Editing a minibinder against 3-methylmercaptopropionyl-CoA ligase

The target, 3-methylmercaptopropionyl-CoA ligase from Alphaproteobacteria: MYTLVITGGFNVYPKEIEDEIDAIPGVFESAVIGLPHKDFGEGVTAVVVRSKEAGVDEKTILAALDGRLAKFKLPKRVVFVDELPRNTMGKVQKNVLREHFADLYIPSARAS

The starting binder, 76 residues long: SDPDEISEDQLDFLKALYEEFGKDPEFARAFLRALENGDEGAMEILRKFFTENQYNFTIKLIRKYLKYKKKKKLKQ

Computed backbone of the complex, before any changes:
């Protein structure tokens, strides 16, 4: 509840999406965060840890979620990490993930 | 990219709104009229279905869509 994502003015609850992602074969665990997005305020983003030796990709995860969640709740991007950052109490540090991926929806300026 | 140009994600969001809320006949009629011709009465009816922030975002998107339609029609 405290990590609510607001996209296009709609409340999106990370746990609802995390529960669906975590049920997909090949996913070990996930964390859903909101990242800055020019058009939507926040872009719904899934950070996924794959099970050992699993080959699941972004396309497969997004396809598995389609039809299980309202389309406006779906992650715009799925990114993969080897592990989720945790504090000494074992709680996932979503602020660390938000900082790490802060520019995901901001195009890089590479004109020079 | 272009702030005045509607993106594919924004078009998909409009479609997703209709899929979520269009089971209500009043919403469906108002939403489709707003998208067809920008009917201000239809846009005002949509206010019933949204919070203030949701409404403002949705109306901005509908207006972007209408500009996109006019631009596409002028090319014909």
């Amino acid at each position: 509840m405290y990590t609510l994502v607001i996209t296009g003015g709609f409340n999106v609850y990370p746990k609802e999406i995390e529960d669906e992602i975590d049920a997909i074969p090949g996913v070990f665990e996930s964390a859903v965060i909101g990242l800055p997005h020019k058009d939507f305020g926040e872009g719904v983003t899934a950070v996924v840890v794959r099970s050992k030796e699993a080959g699941v990709d972004e396309k497969t995860i997004l396809a598995a979620l389609d039809g299980r969640l309202a389309k406006f709740k779906l992650p715009k991007r799925v990114v993969f990490v080897d592990e989720l950052p945790r504090n000494t109490m074992g709680k996932v540090q979503k602020n660390v993930l938000r900082e790490h991926f802060a520019d995901l929806y901001i195009p890089s300026a590479r004109a020079s | 990219s272009d702030p005045d140009e509607i993106s594919e994600d924004q078009l998909d969001f409009l479609k997703a709104l209709y899929e979520e809320f269009g089971k209500d006949p009043e919403f469906a009629r108002a939403f489709l009229r707003a998208l067809e011709n920008g009917d201000e009465g239809a846009m005002e009816i949509l206010r019933k279905f949204f919070t203030e922030n949701q409404y403002n975002f949705t109306i901005k998107l509908i207006r972007k869509y209408l500009k996109y339609k006019k631009k596409k029609k002028l090319k014909q």

The site on the target includes three aromatic residues: Phe10 and Phe40 on strands, and Phe72 in a helix between Lys71 and Lys73. Thr7 also lies on a strand, while loops supply Gly8, Gly9, Asp39, Leu69, Ala70 and Lys76.

All structures and effects on binding described here are computed, not measured. Each design is made from the best one so far, called the reference, and compared with it. The first reference is the starting binder, which cannot be placed on the target with confidence.

1. The first design puts histidine in place of Phe57, in the binder's helix 4. Without a reliable starting pose, the phenylalanine has no known partners. Predicted affinity decreases, and the edit is dropped. The pose is still uncertain, so contacts cannot explain the loss.

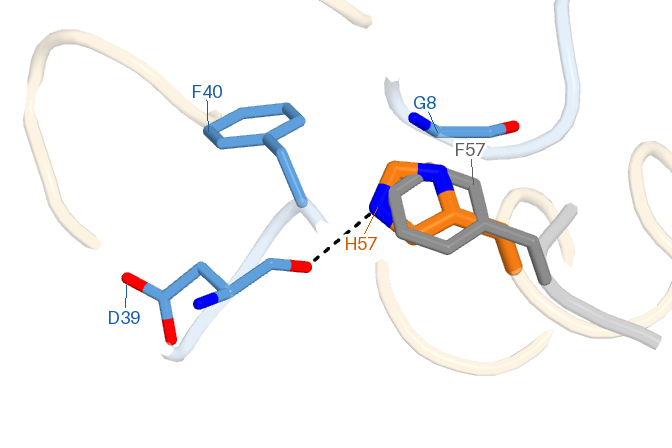
Histidine in place of binder Phe57, with target Gly8, Asp39 and Phe40; in close-ups the old side chain is gray, the new one orange and the target's residues blue. Dashes in these pictures mark polar contacts in a single prediction; some don't hold up in repeat predictions, and the text doesn't count them.

2. Asparagine goes in place of the same Phe57. This design ranks worse than the reference and also lacks a dependable pose. Both replacements are smaller and more polar, which suggests a preference for a large hydrophobic side chain. Phe57 stays.

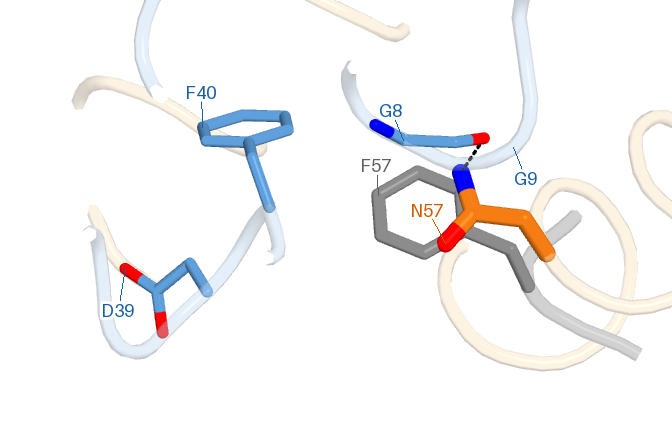
Asparagine in place of binder Phe57, with target Gly8, Gly9, Asp39 and Phe40.

3. In helix 1 of the binder, glycine takes the place of Ala16, whose contacts are unknown. Predicted affinity increases greatly, and this design becomes the reference. The binder now has a defined pose, with Gly16 just grazing target Ala70, Lys71 and Phe72. The helix probably passes so close to the target here that even a methyl group gets in the way.

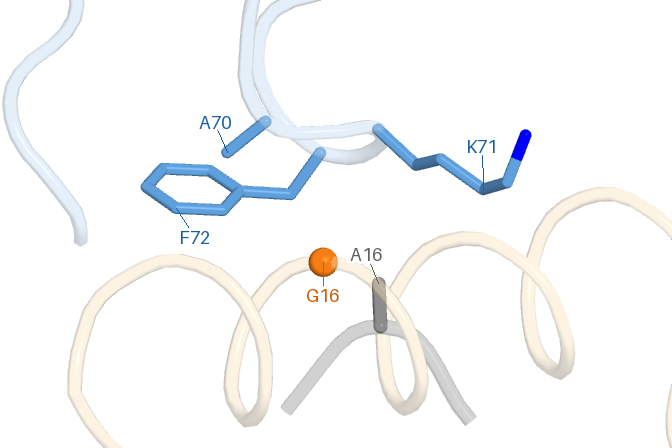
Glycine in place of binder Ala16, with target Ala70, Lys71 and Phe72.

4. The next edit is threonine in place of Glu20, a helix 1 residue that rests on target Phe72 and forms a salt bridge with target Lys73. The design underperforms in silico and is set aside. Thr20 still meets Phe72, but a short, neutral side chain cannot form the salt bridge, which likely accounts for the loss.

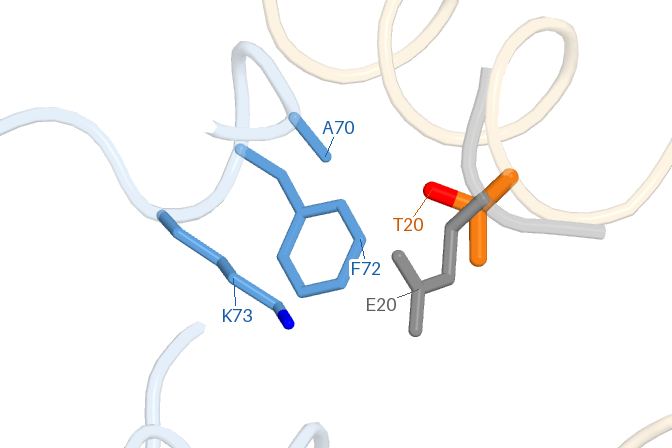
Threonine in place of binder Glu20, with target Ala70, Phe72 and Lys73.

5. Valine goes in place of Leu17, which reaches from helix 1 to target Phe10 and Phe72. The result is expected to be a weaker binder, so leucine stays. Val17 keeps Phe10 but loses Phe72, probably because it is too short to span both rings. New contacts elsewhere, from binder Phe13 to target Gly8 and from binder Phe57 to target Asp39, do not make up the difference.

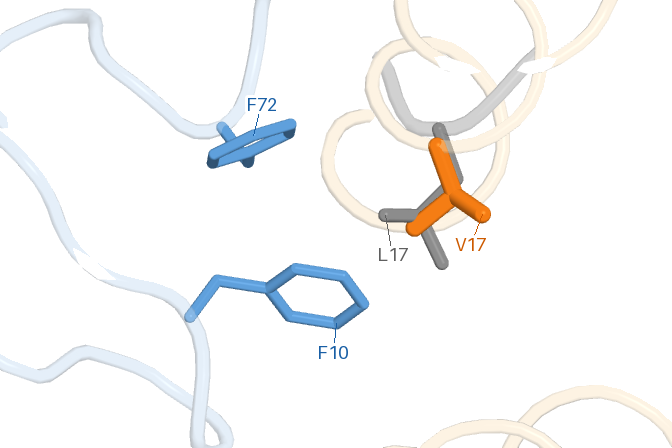
Valine in place of binder Leu17, with target Phe10 and Phe72.

6. This design combines serine in place of Glu20, methionine in place of Phe21, serine in place of Asn53 and leucine in place of Thr58. From helix 1, Glu20 engages target Phe72 and Lys73, and Phe21 lies against target Phe10. From helix 4, Asn53 and Thr58 brush target Gly8 and Phe10, respectively. The combination is predicted to be severely damaging and is discarded. No reliable pose remains. Losing the salt bridge may contribute, but the four effects cannot be separated.

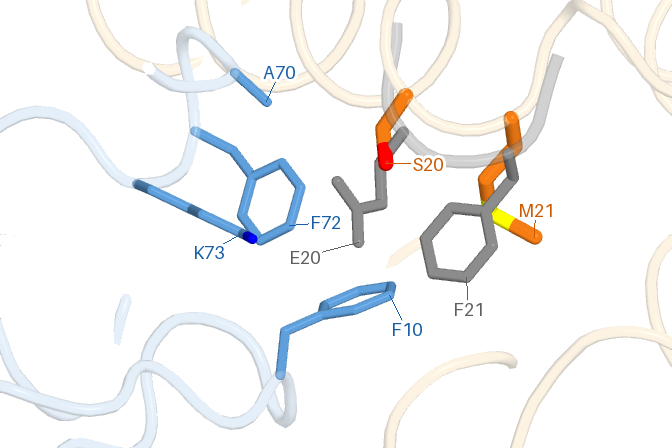
Serine in place of binder Glu20 and methionine in place of Phe21, with target Phe10, Ala70, Phe72 and Lys73.

7. Four edits come together: asparagine in place of Gln10, leucine in place of Glu19, methionine in place of Phe21 and leucine in place of Phe57. In the reference, Gln10 touches target Phe40, Glu19 hydrogen-bonds to the backbone of target Lys71, Phe21 meets target Phe10, and Phe57 covers target Gly8 and Phe40. The design ranks far worse, and none of its edits is kept. Its placement becomes uncertain, perhaps because a hydrogen bond and aromatic packing are removed at once.

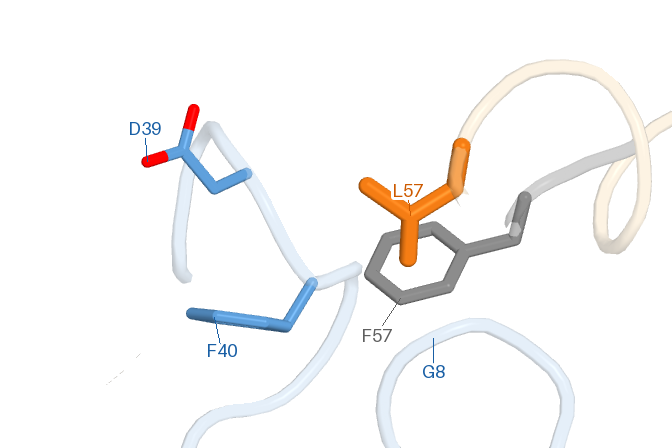
Leucine in place of binder Phe57, with target Gly8, Asp39 and Phe40.

8. Methionine takes the place of Gln10, the helix 1 residue lying against target Phe40. This design outperforms the reference in silico and replaces it. Met10 contacts target Asp39 as well as Phe40. Its flexible, nonpolar side chain plausibly suits the aromatic surface better than an amide does.

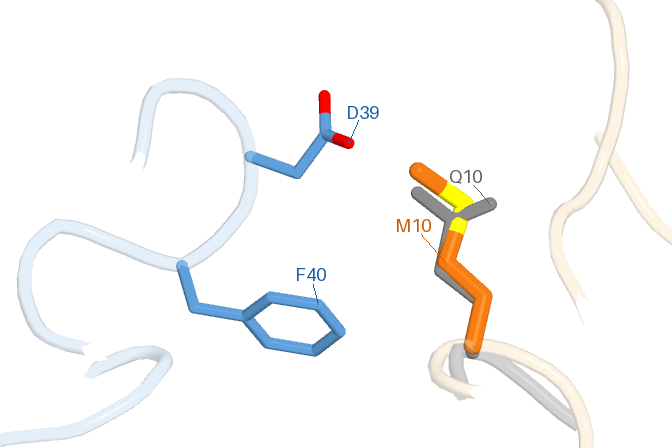
Methionine in place of binder Gln10, with target Asp39 and Phe40.

9. The binder receives phenylalanine in place of Asp9, alanine in place of both Gly16 and Phe21, and glutamine in place of Phe57. Beforehand, Asp9 sits against target Phe40 and Lys76, Gly16 skims target Ala70 through Phe72, Phe21 meets target Phe10, and Phe57 covers target Gly8 and Phe40. Predicted affinity decreases sharply, and the reference stands. The pose is no longer dependable. Restoring Ala16 is a likely contributor, given design 3, though the other edits may add to the damage.

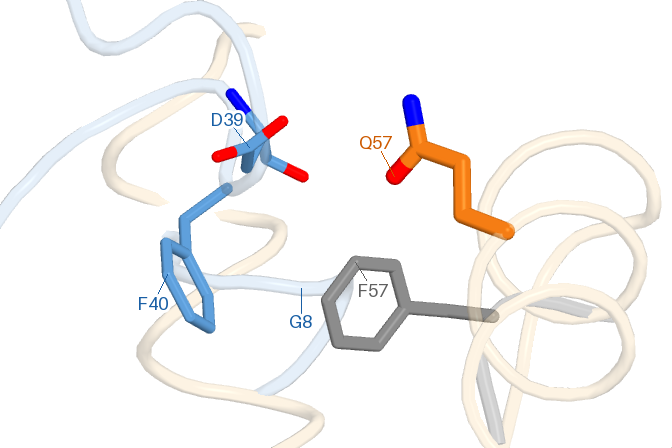
Glutamine in place of binder Phe57, laid onto the earlier design's pose, with target Gly8, Asp39 and Phe40.

10. Proline goes in place of Lys60, a helix 4 residue with no consistent target contact. The design ranks worse and is dropped. Pro60 has no lasting contact either, although binder Phe13 gains one with target Gly8. Proline lacks the amide hydrogen needed for helical hydrogen bonding, so it may distort helix 4.

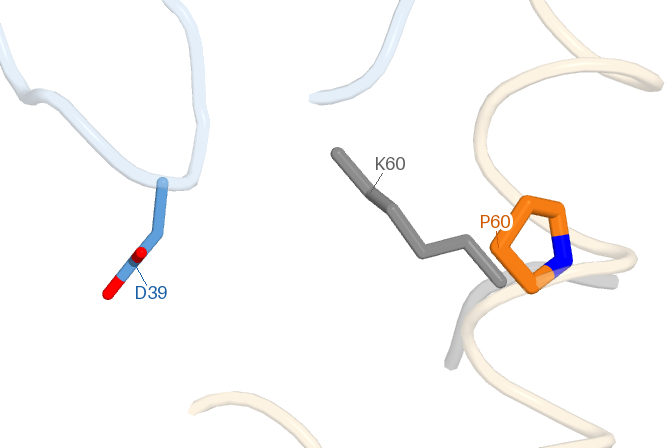
Proline in place of binder Lys60, with target Asp39.

11. This design has proline in place of Gly16, where helix 1 lightly touches target Ala70, Lys71 and Phe72. It is expected to be a much weaker binder, and glycine is retained. No trustworthy pose is found. As with alanine, there seems to be too little room for a side chain, and proline may also bend the helix.

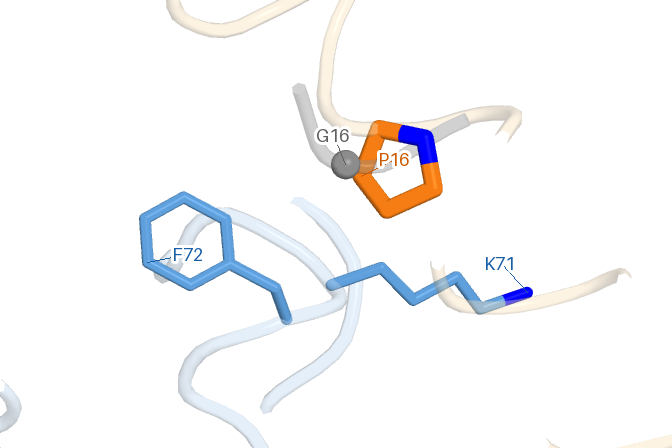
Proline in place of binder Gly16, with target Lys71 and Phe72.

12. The edits are isoleucine in place of Leu11, valine in place of Lys15, tyrosine in place of Phe21 and glutamine in place of Asn53. Leu11 has no regular target partner, Lys15 lies against target Lys71, Phe21 meets target Phe10, and Asn53 grazes target Gly8. Predicted affinity increases, and all four edits pass into the new reference. Ile11 stays off the interface, while Val15 and Tyr21 keep their predecessors' partners. Gln53 settles against target Gly9, and binder Glu19 gains contact with target Ala70. Valine may relieve repulsion between the lysines, and glutamine may reach the loop more easily, but no edit can be credited alone.

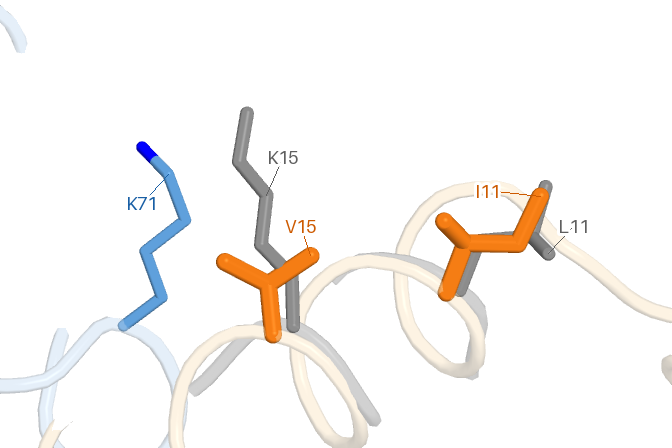
Valine in place of binder Lys15 and isoleucine in place of Leu11, with target Lys71.

13. Leucine in place of Thr58 is now tried alone, at a helix 4 position that only brushes target Phe10. The design underperforms by a wide margin in silico, so threonine stays. Leu58 makes no persistent target contact, and losing so light a touch does not explain so large a drop. The same edit may have contributed to the result of design 6.

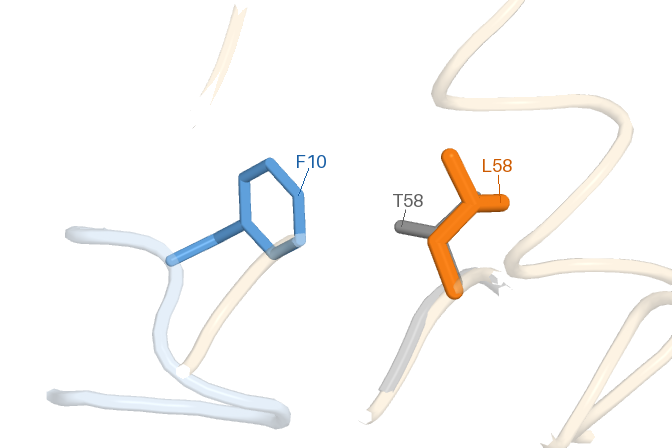
Leucine in place of binder Thr58, with target Phe10.

14. In the binder's helix 3, lysine takes the place of Met43, which has no stable contact with the target. The edit is predicted to be tolerated, with about the same ranking, and the reference is kept. Lys43 does not engage the target either, which probably explains the indifference.

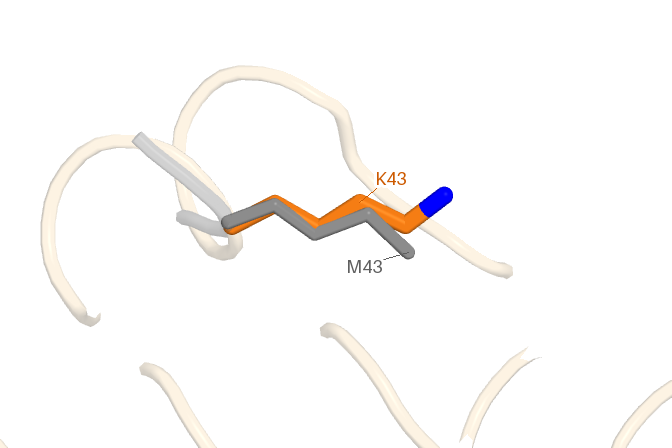
Lysine in place of binder Met43, with no target residue close enough to be drawn.

15. Leucine goes in place of the binder's own Lys73, a helix 4 residue without a regular target partner. Predicted affinity is essentially unchanged, and the edit is not carried forward. Leu73 also stays clear of the target, so its chemistry likely matters little to the interface.

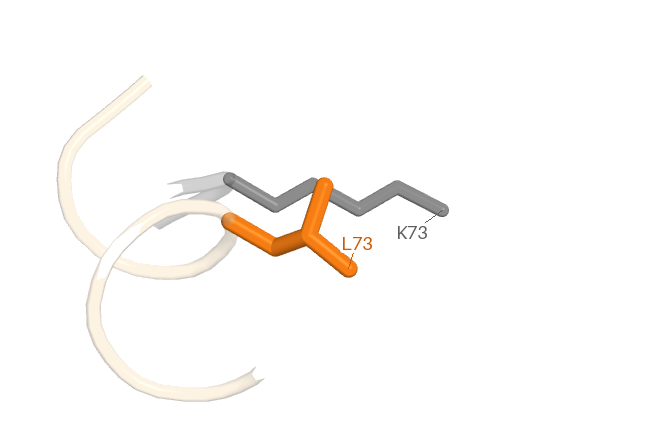
Leucine in place of binder Lys73, with no target residue close enough to be drawn.

16. Aspartate takes the place of Phe57, which lies against target Gly8 and Phe40. The edit is predicted to be highly damaging and is rejected. The binder can no longer be placed reliably. As with histidine and asparagine, lost hydrophobic packing is a likely cause, and a negative charge near target Asp39 may add repulsion.

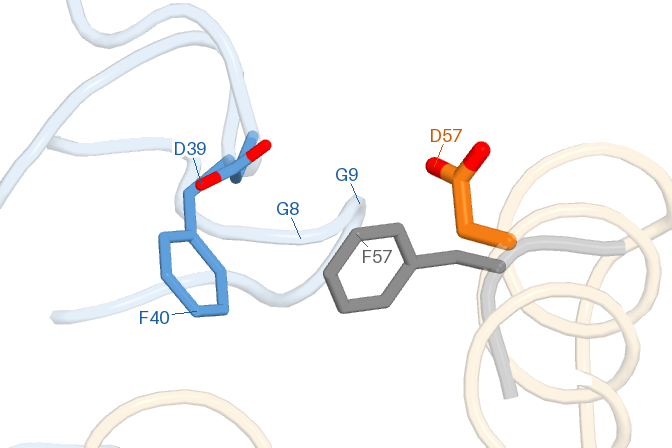
Aspartate in place of binder Phe57, with target Gly8, Gly9, Asp39 and Phe40.

The best design overall is design 12, which ranks far better than the start and has a confidently predicted interface. It carries Met10, Ile11, Val15, Gly16, Tyr21 and Gln53.

Its sequence: SDPDEISEDMIDFLVGLYEEYGKDPEFARAFLRALENGDEGAMEILRKFFTEQQYNFTIKLIRKYLKYKKKKKLKQ

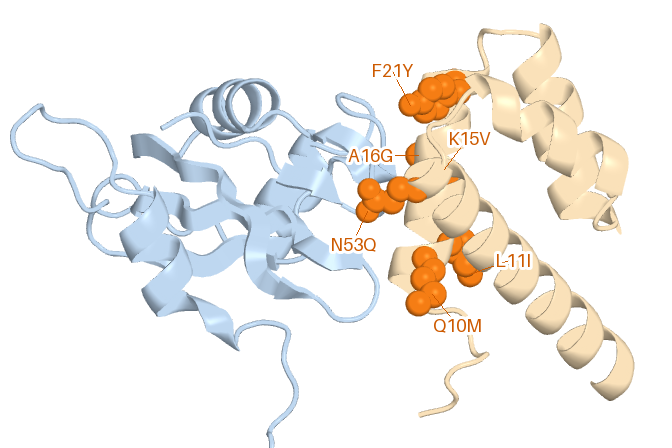
The whole final complex, with the target pale blue, the binder pale orange and the side chains that differ from the start as orange spheres.

For this target, the predictions favor a binder that covers the site's phenylalanines with large hydrophobic side chains, mainly from helices 1 and 4. Binder Leu17 spans target Phe10 and Phe72, and binder Phe57 covers target Gly8 and Phe40. Binder Phe13 lies against target Thr7, Phe10, Phe40 and Phe72, while Tyr21, Phe50 and Gln54 gather around target Phe10. Phe13, Phe50 and Gln54 are never edited, so their roles rest on modelled contacts alone. At binder position 10, methionine is favored over glutamine, although in the final complex it keeps only its contact with target Asp39.

The predictions also favor glycine at binder position 16, where the helix runs close to the target, and glutamate at position 20 to pair with target Lys73. Binder Glu19 and Gln54 add hydrogen bonds to the target's backbone at Lys71 and Gly9, respectively. Ile11, Val15, Tyr21 and Gln53 are supported only as a group. The changes predicted to be worth avoiding are a side chain at position 16, shorter residues at 17 or 20, polar or charged residues at 57, leucine at 58, and proline within the contacting helices.